The target is the response regulator UvrY from Aurantimicrobium. The site in question is formed by a helix near the start of its chain, together with neighbouring strand and loop residues, and the starting design is a helical minibinder of 63 residues.

Target sequence: MRDTRVLYVEDDPALRAIMSKLLHSQDGIDVVANVGNSHEALECAQTSQIDVALLDIALGHNSATGQELALQLRSINSNIGIVIYSQHAEVNFLSQLSARNLEGWSTIQKSASIDMPYLVDVLRSTARGLSIIDPKILETERSESSTEFEQLTPRQHEIMALIVEGIDVPHISEKLGVSAVTIRQELSRIYKVIVPEPAPGTDLRTTAVLRYLRRSRSYAWTHGE

Starting binder: MSEDERLDEEFDALIQFVEQNPDASENIKLIAEILKKVKESGDEELYKEVKHALKEIIEQANQ

Predicted starting complex, target first:
């Protein structure tokens, strides 16, 4: 079986150098390139055969940069495996992806306790189209979802259900028999609960919809009914 | 003492520092864990490669 060809992207020069040596020592993978930024990663993906990319989600000062790079890599090669290497549970991004984009898309929590056999297995499996999500990431997501979900009133849930279905405020107003001004006021309160302290440039509506959808699926699983 | 022996002592101190300081950055913790695991594996050639890779990065940062 041919070695899995890996592109490793990490902007911390010391971690990149050391992790690259460790990855190079592993059987079953071939580290084609280890690069420090998105431009070099995209260049490598255009000029070399890459089966899977190992991406640090917090490239630079914005964790969205690693997620954006993953999508750009997929636009170049729709079959490239993506392994997100995250220090924290970052499942909001996964909610933005279609089900087909999640094939060959894995997420591993970056932690002080490294398990190289596991990482190699994830890289190889992801290159073959499997998707592995670190259980710790799922556990953290469920905890956050339950807490924020419980803070919304039944009326606020009703409004969000219509927003998620793509119904605009005027039609929500008609459907619920409540003024559009009141609906917008409630949405503002909902966003403060679901998206507390958003990063600059965050689209509150889009982010709230994605978090609500994710929590709705988690809630249905938990209650099994 | 040789430069290689001095690097060993410095990296042993890094490992010990991280083990005693749970609030060290995640990247520093991961670097220390890699150094520790490679040293304990007995793969002397890999450990030499890892030490020199880190030394080279440190020297470039000091330029």
């Amino acid at each position: 079986m041919r070695d899995t060809r890996v592109l490793y992207v990490e902007d911390d020069p010391a971690l990149r150098a050391i992790m690259s040596k460790l990855l190079h020592s592993q059987d079953g993978i071939d580290v084609v390139a280890n690069v420090g930024n998105s431009h070099e990663a995209l260049e490598c993906a255009q000029t070399s055969q890459i089966d899977v990319a190992l991406l640090d989600i917090a490239l630079g000062h914005n964790s969205a940069t690693g997620q954006e790079l993953a999508l750009q890599l997929r636009s170049i090669n729709s079959n490239i495996g993506i392994v997100i290497y995250s220090q924290h549970a970052e499942v909001n991004f996964l909610s933005q992806l279609s089900a087909r984009n999640l094939e060959g898309w894995s997420t591993i929590q970056k932690s002080a306790s490294i398990d190289m056999p596991y990482l190699v297995d994830v890289l190889r499996s992801t290159a073959r189209g499997l998707s592995i999500i670190d259980p710790k990431i799922l556990e953290t997501e469920r905890s956050e979802s339950s807490t924020e979900f419980e803070q919304l009133t039944p009326r606020q849930h009703e409004i969000m259900a219509l927003i998620v279905e793509g119904i605009d405020v005027p039609h929500i107003s008609e459907k619920l028999g409540v003024s559009a001004v009141t609906i917008r006021q409630e949405l503002s309160r909902i966003y403060k609960v679901i998206v507390p302290e958003p990063a600059p440039g965050t689209d509150l509506r889009t982010t709230a919809v994605l978090r609500y959808l994710r929590r709705s699926r988690s809630y249905a699983w938990t209650h099994g009914e | 003492m040789s430069e290689d022996e001095r690097l060993d002592e410095e990296f042993d101190a890094l490992i010990q520092f991280v083990e005693q300081n749970p609030d060290a950055s995640e990247n520093i913790k991961l670097i220390a864990e890699i150094l520790k695991k490679v040293k304990e594996s007995g793969d002397e050639e890999l450990y030499k490669e890892v030490k020199h890779a880190l030394k080279e990065i440190i020297e470039q940062a000091n330029q």

All structures and binding outcomes here are computed predictions, not measurements. Each trial makes one or more substitutions in the binder and is compared with the running best, which at first is the starting design.

Q: Is E26R+N27K+E49T worth synthesizing if my goal is tighter binding?

A: No, it is predicted to bind worse. In the starting binder, Glu26 and Asn27 of helix 2 meet the target's loops: the first rests on Gln87, and the second hydrogen bonds to Asp12 and Lys110. Binder Glu49, in helix 3, touches target Lys21. The variant cannot be placed reliably, so its contacts are unknown. Losing the asparagine's hydrogen bonds is a plausible cause, but no substitution is isolated.

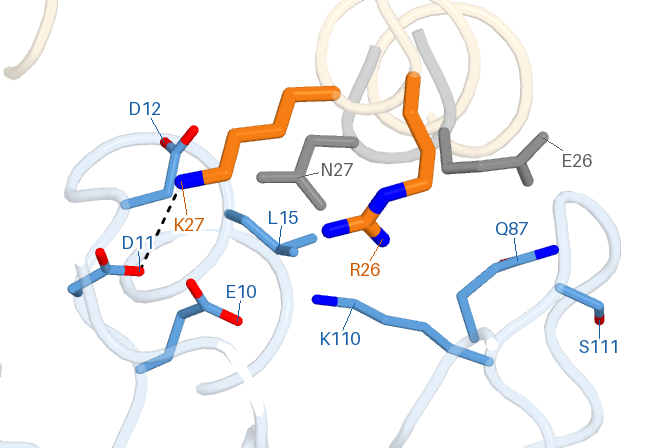
N27K and E26R near target Asp12, Gln87 and Lys110, with old side chains in gray, new ones in orange and target residues in blue. Only one of the repeated predictions is pictured each time, with dashes for its possible hydrogen bonds; the text follows the consensus of the predictions, so the two can differ.

Q: Is R6K+I31S+H52S bad news for binding?

A: Yes, the prediction is worse, with no dependable bound arrangement. Binder Arg6 and His52 have no steady target contact, whereas Ile31 in helix 2 sits against target Ala14, Leu15 and Ile18. The likeliest culprit is the small, polar serine, which would cover that nonpolar patch poorly.

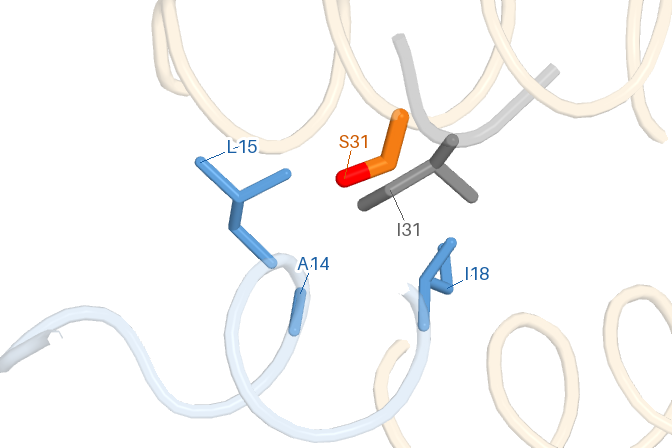
I31S beside target Ala14, Leu15 and Ile18.

Q: Does K37R reduce how well the binder holds onto the target?

A: No, the predicted hold is about the same. Lysine and arginine at this helix 2 position both hydrogen bond to the backbone of target Ile114. Arginine also leans on target Ser113, to no evident benefit.

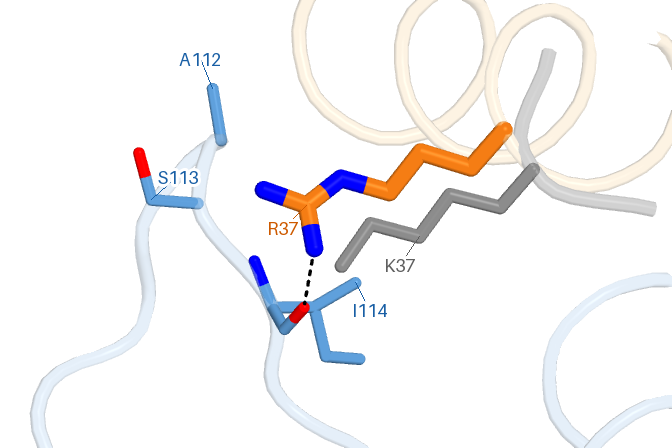
K37R beside target Ala112, Ser113 and Ile114.

Q: What's E26I likely to do to binding?

A: Enhance it greatly, by the prediction. Binder Glu26 touches only target Gln87, while Ile26 also reaches target Lys110 and Ser111. Nearby, binder Glu33 shifts from target Ala112 to Ser113, and binder Ile34 loses contact with target Ile114. Isoleucine probably suits this spot because it can lie along the nonpolar parts of the loop residues without the cost of stripping water from a charge. This variant becomes the running best.

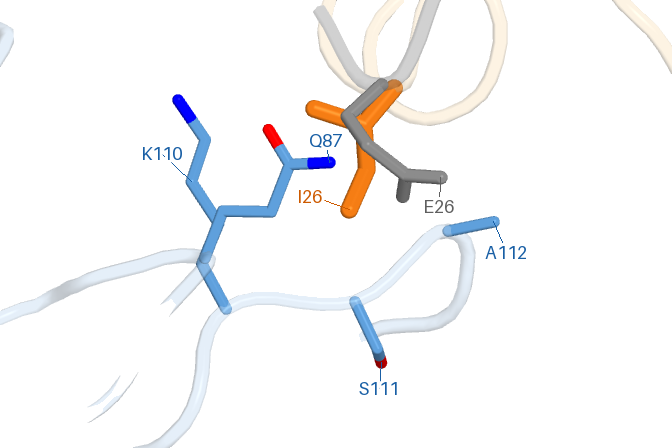
E26I among target Gln87, Lys110, Ser111 and Ala112.

Q: If S2T goes into the binder, is the complex more or less stable?

A: About equally stable, as modelled. Position 2 lies in the binder's opening loop, where neither serine nor threonine makes lasting contact with the target.

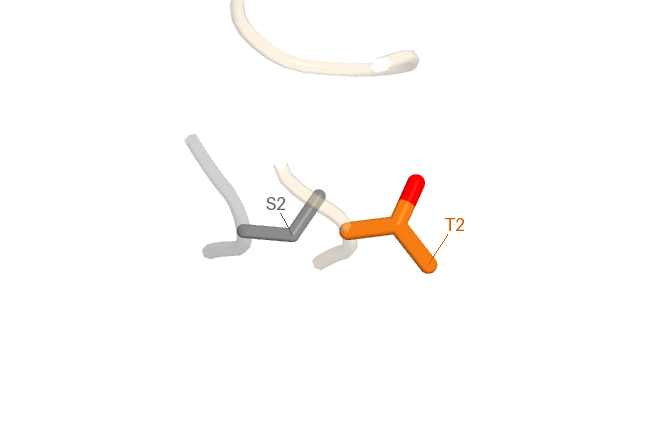
S2T, with no target residue close enough to be drawn.

Q: How would you characterise the effect of I31M on binding?

A: Unfavourable: predicted binding suffers. Methionine meets the same target residues as isoleucine, namely Ala14, Leu15 and Ile18, so the contacts alone do not explain the drop. Perhaps the stiffer, branched isoleucine fits this helix surface better than a flexible chain does.

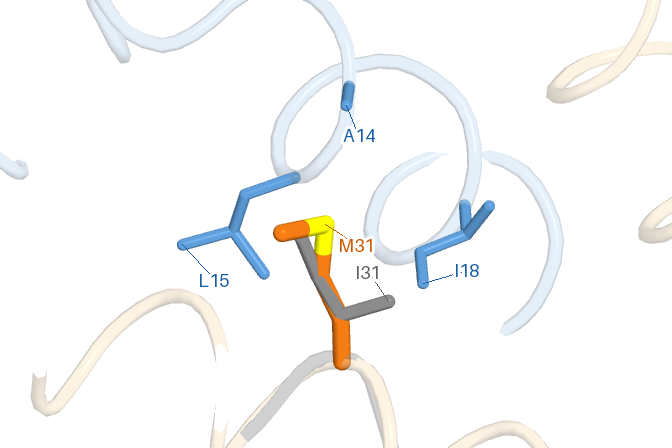
I31M against target Ala14, Leu15 and Ile18.

Q: Is I31M+E33Y+I57V worth making for tighter binding?

A: Probably not; computed binding looks unchanged. Binder Met31 keeps the isoleucine's partners. In helix 2, Tyr33 retains the glutamate's contact with target Ser113 and adds both packing and a backbone hydrogen bond with target Ile114. In helix 3, binder Val57 still touches target Pro13 and Ala14 but no longer Ala17. Binder Leu30 trades target Lys110 for Ser113, and binder Lys37 comes off target Ile114. Since I31M alone is harmful, the other two substitutions together seem to offset it.

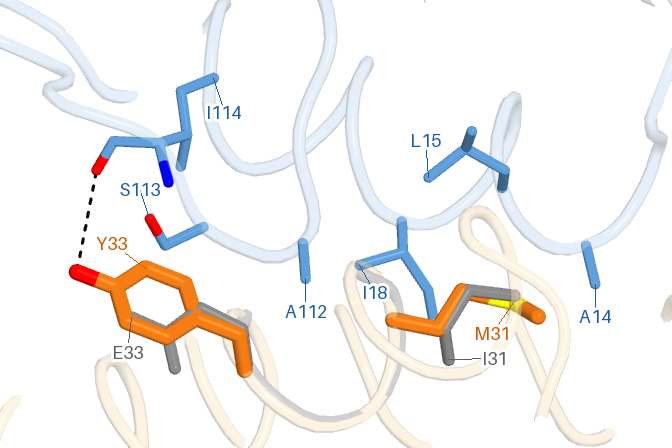
I31M and E33Y with target Ala14, Leu15, Ile18, Ser113 and Ile114.

Q: May I ask whether E44K is bad news for the binder?

A: Neither good nor bad, according to the prediction. The substitution reverses a charge in helix 3, but neither side chain steadily engages the target, which probably explains the indifference.

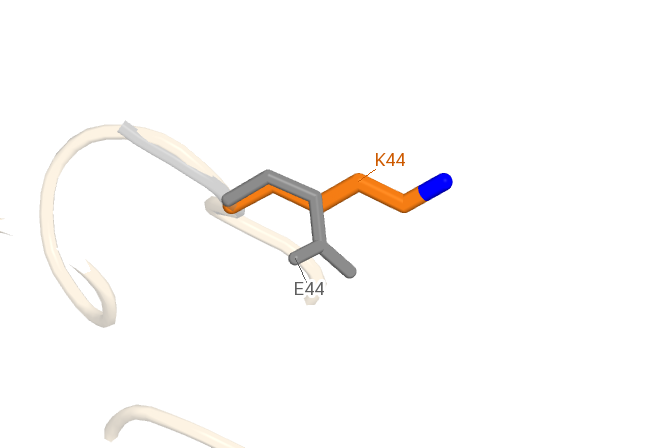
E44K, with no target residue near enough to show.

Q: Does E49I loosen the binder's hold on the target?

A: No, the modelled hold is unaffected. In the running best, Glu49 only grazes target Lys21, and isoleucine settles against it more fully. A lysine's carbon chain does offer some nonpolar surface, but covering this one apparently adds little.

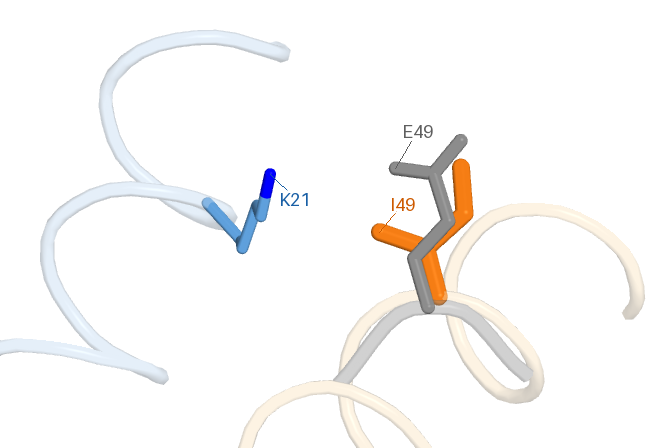
E49I beside target Lys21.

Q: What is I34T likely to do to binding?

A: It is predicted to diminish it sharply. Binder Ile34, in helix 2, nestles against target Ile18, Met19 and Leu22, and threonine loses the Met19 contact. Binder Leu30 picks up target Ser113, and binder Lys37 swaps packing on target Ile114 for a hydrogen bond to its backbone, but these do not compensate. The likely trouble is that threonine is smaller and brings a hydroxyl into a greasy patch.

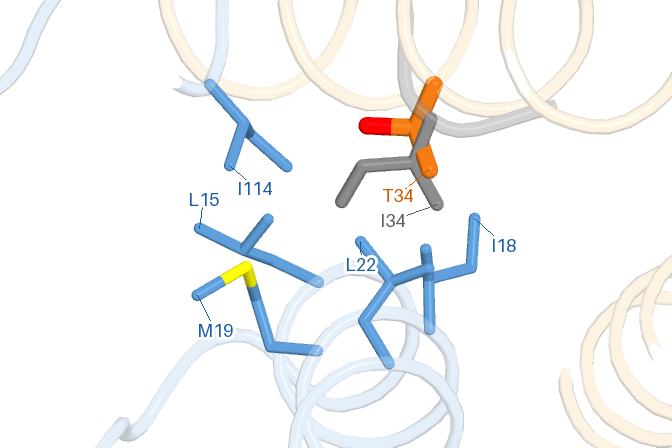
I34T among target Leu15, Ile18, Met19, Leu22 and Ile114.

Q: With I26W+I31Y+E33G, would the complex be more or less stable?

A: Far less stable, in the prediction, and no trustworthy bound structure emerges. In the running best, Ile26 lies on target Gln87, Lys110 and Ser111, Ile31 on the target helix, and Glu33 on target Ser113. Large rings may overcrowd the first two spots, and glycine may weaken helix 2, but their shares of the blame cannot be separated.

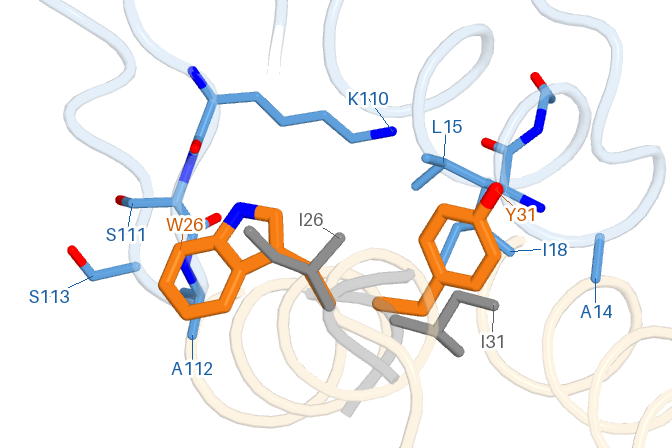
I26W and I31Y laid onto the earlier design's pose, near target Ala14, Leu15, Ile18, Lys110 and Ser111.

Q: What is the effect of M1P+I26V+I31M on binding?

A: Unfavourable: computed binding suffers. The binder's first residue has no steady target contact in either form, and Val26 and Met31 keep the partners of the isoleucines they replace. Binder Ile57 does lose touch with target Ala17. I31M is unfavourable by itself and could account for the result, so this says little about valine at position 26.

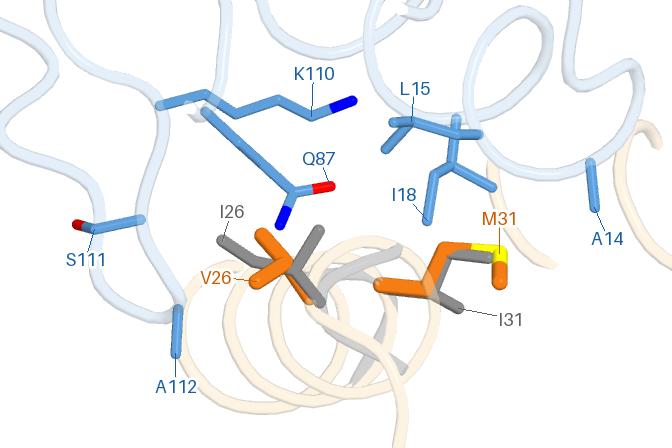
I26V and I31M with target Ala14, Leu15, Ile18, Gln87, Lys110 and Ser111.

Q: If I want tighter binding, is E33A worth synthesizing?

A: Probably not; binding is expected to stay about the same. Binder Glu33 rests on target Ser113, whereas alanine merely brushes target Ala112, which binder Ile26 now also contacts. The glutamate appears to contribute little on balance.

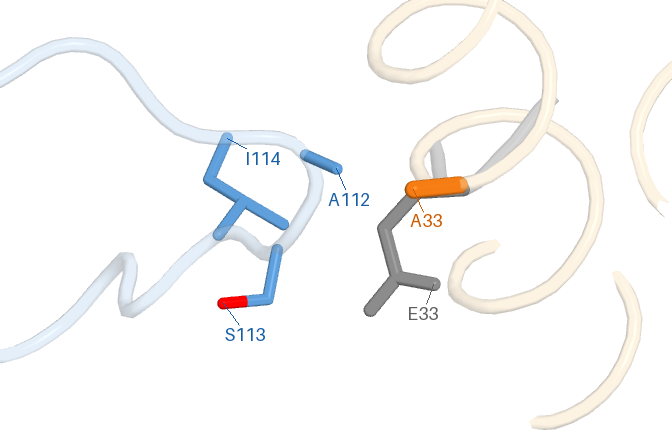
E33A near target Ala112, Ser113 and Ile114.

Q: Would I26Y+L30D+L46Q be bad news for binding?

A: Yes, predicted binding is far worse, and the binder's placement becomes uncertain. In the running best, Leu30 of helix 2 is surrounded by target Leu15, Met19, Tyr85, Lys110 and Ile114. Putting a charged aspartate in that largely nonpolar pocket is the leading suspect. However, tyrosine also adds bulk where binder Ile26 meets the target's loops, and glutamine replaces a helix 3 leucine that touches target Ser25, so either may contribute.

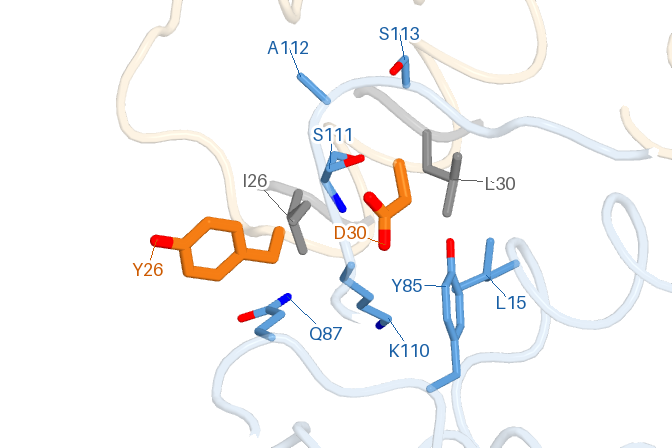
L30D and I26Y near target Leu15, Tyr85, Gln87 and Lys110.

Q: Does E33Y+E40K+I57V reduce the binder's hold?

A: No, the predicted hold becomes firmer, and this variant is the new running best. Where binder Glu33 touches only target Ser113, Tyr33 also lies against target Ile114 and hydrogen bonds to its backbone. Binder Val57 keeps target Pro13 and Ala14 but gives up Ala17, which binder Ala53 now contacts. Position 40, in helix 2, has no steady target contact before or after. Once again, binder Leu30 moves from target Lys110 to Ser113, and binder Lys37 leaves target Ile114.

Tyrosine is an appealing explanation, since it can both cover the loop and hydrogen bond to it, but it is never tested alone. The earlier, neutral trial with E33Y+I57V includes I31M and lacks E40K, so either difference could matter.

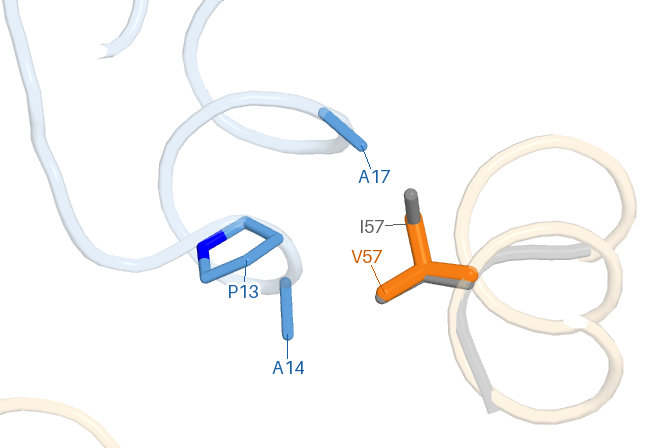
I57V beside target Pro13, Ala14 and Ala17.

Q: What's I28Q+Y47W+L54Y likely to do to binding?

A: Likely nothing, going by the prediction. Binder positions 28 in helix 2 and 47 in helix 3 make no lasting target contact with either side chain. Also in helix 3, Tyr54 meets target Ala14 and Ile18 just as leucine does, so the larger ring finds no new partner. The running best stays as it is.

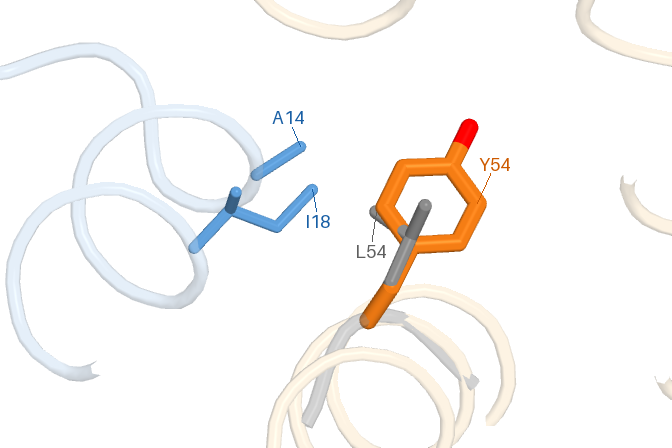
L54Y against target Ala14 and Ile18.

The best design overall carries E26I+E33Y+E40K+I57V. It is predicted to bind far better than the starting design, and its interface is modelled with confidence.

Final binder: MSEDERLDEEFDALIQFVEQNPDASINIKLIAYILKKVKKSGDEELYKEVKHALKEVIEQANQ

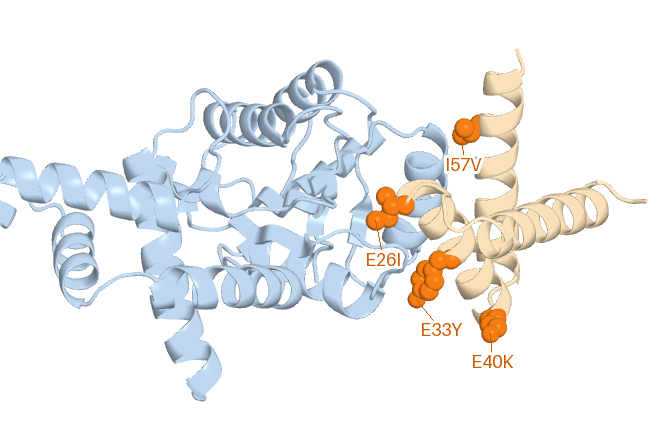
The whole final complex, with the target in pale blue, the binder in pale orange and the side chains that differ from the start as orange spheres.

So what does this target want from a binder? The predictions favour a nonpolar face on helix 2, with binder Leu30, Ile31 and Ile34 covering target Ala14, Leu15, Ile18, Met19, Leu22 and Ile114. Isoleucine is preferred to methionine at 31 and strongly preferred to threonine at 34. Binder Leu46, Val50, Ala53, Leu54 and Val57 extend that cover from helix 3 along the target helix.

At the target's loops, the clearest predicted gain comes from isoleucine in place of glutamate at binder position 26. Next to it, Asn27 seems worth keeping for its hydrogen bonds to target Asp12 and Lys110. Binder Tyr33, which reaches the backbone of target Ile114, is favoured in combination with E40K and I57V.

The predictions argue against polar or charged side chains at binder positions 30, 31 and 34, and against bulky rings at 26 and 31, although of these only the threonine at 34 is tested alone. Single substitutions away from the interface or at its rim leave predicted binding about where it is. What the predictions favour most is a well-fitting aliphatic side chain at each of positions 26, 30, 31 and 34.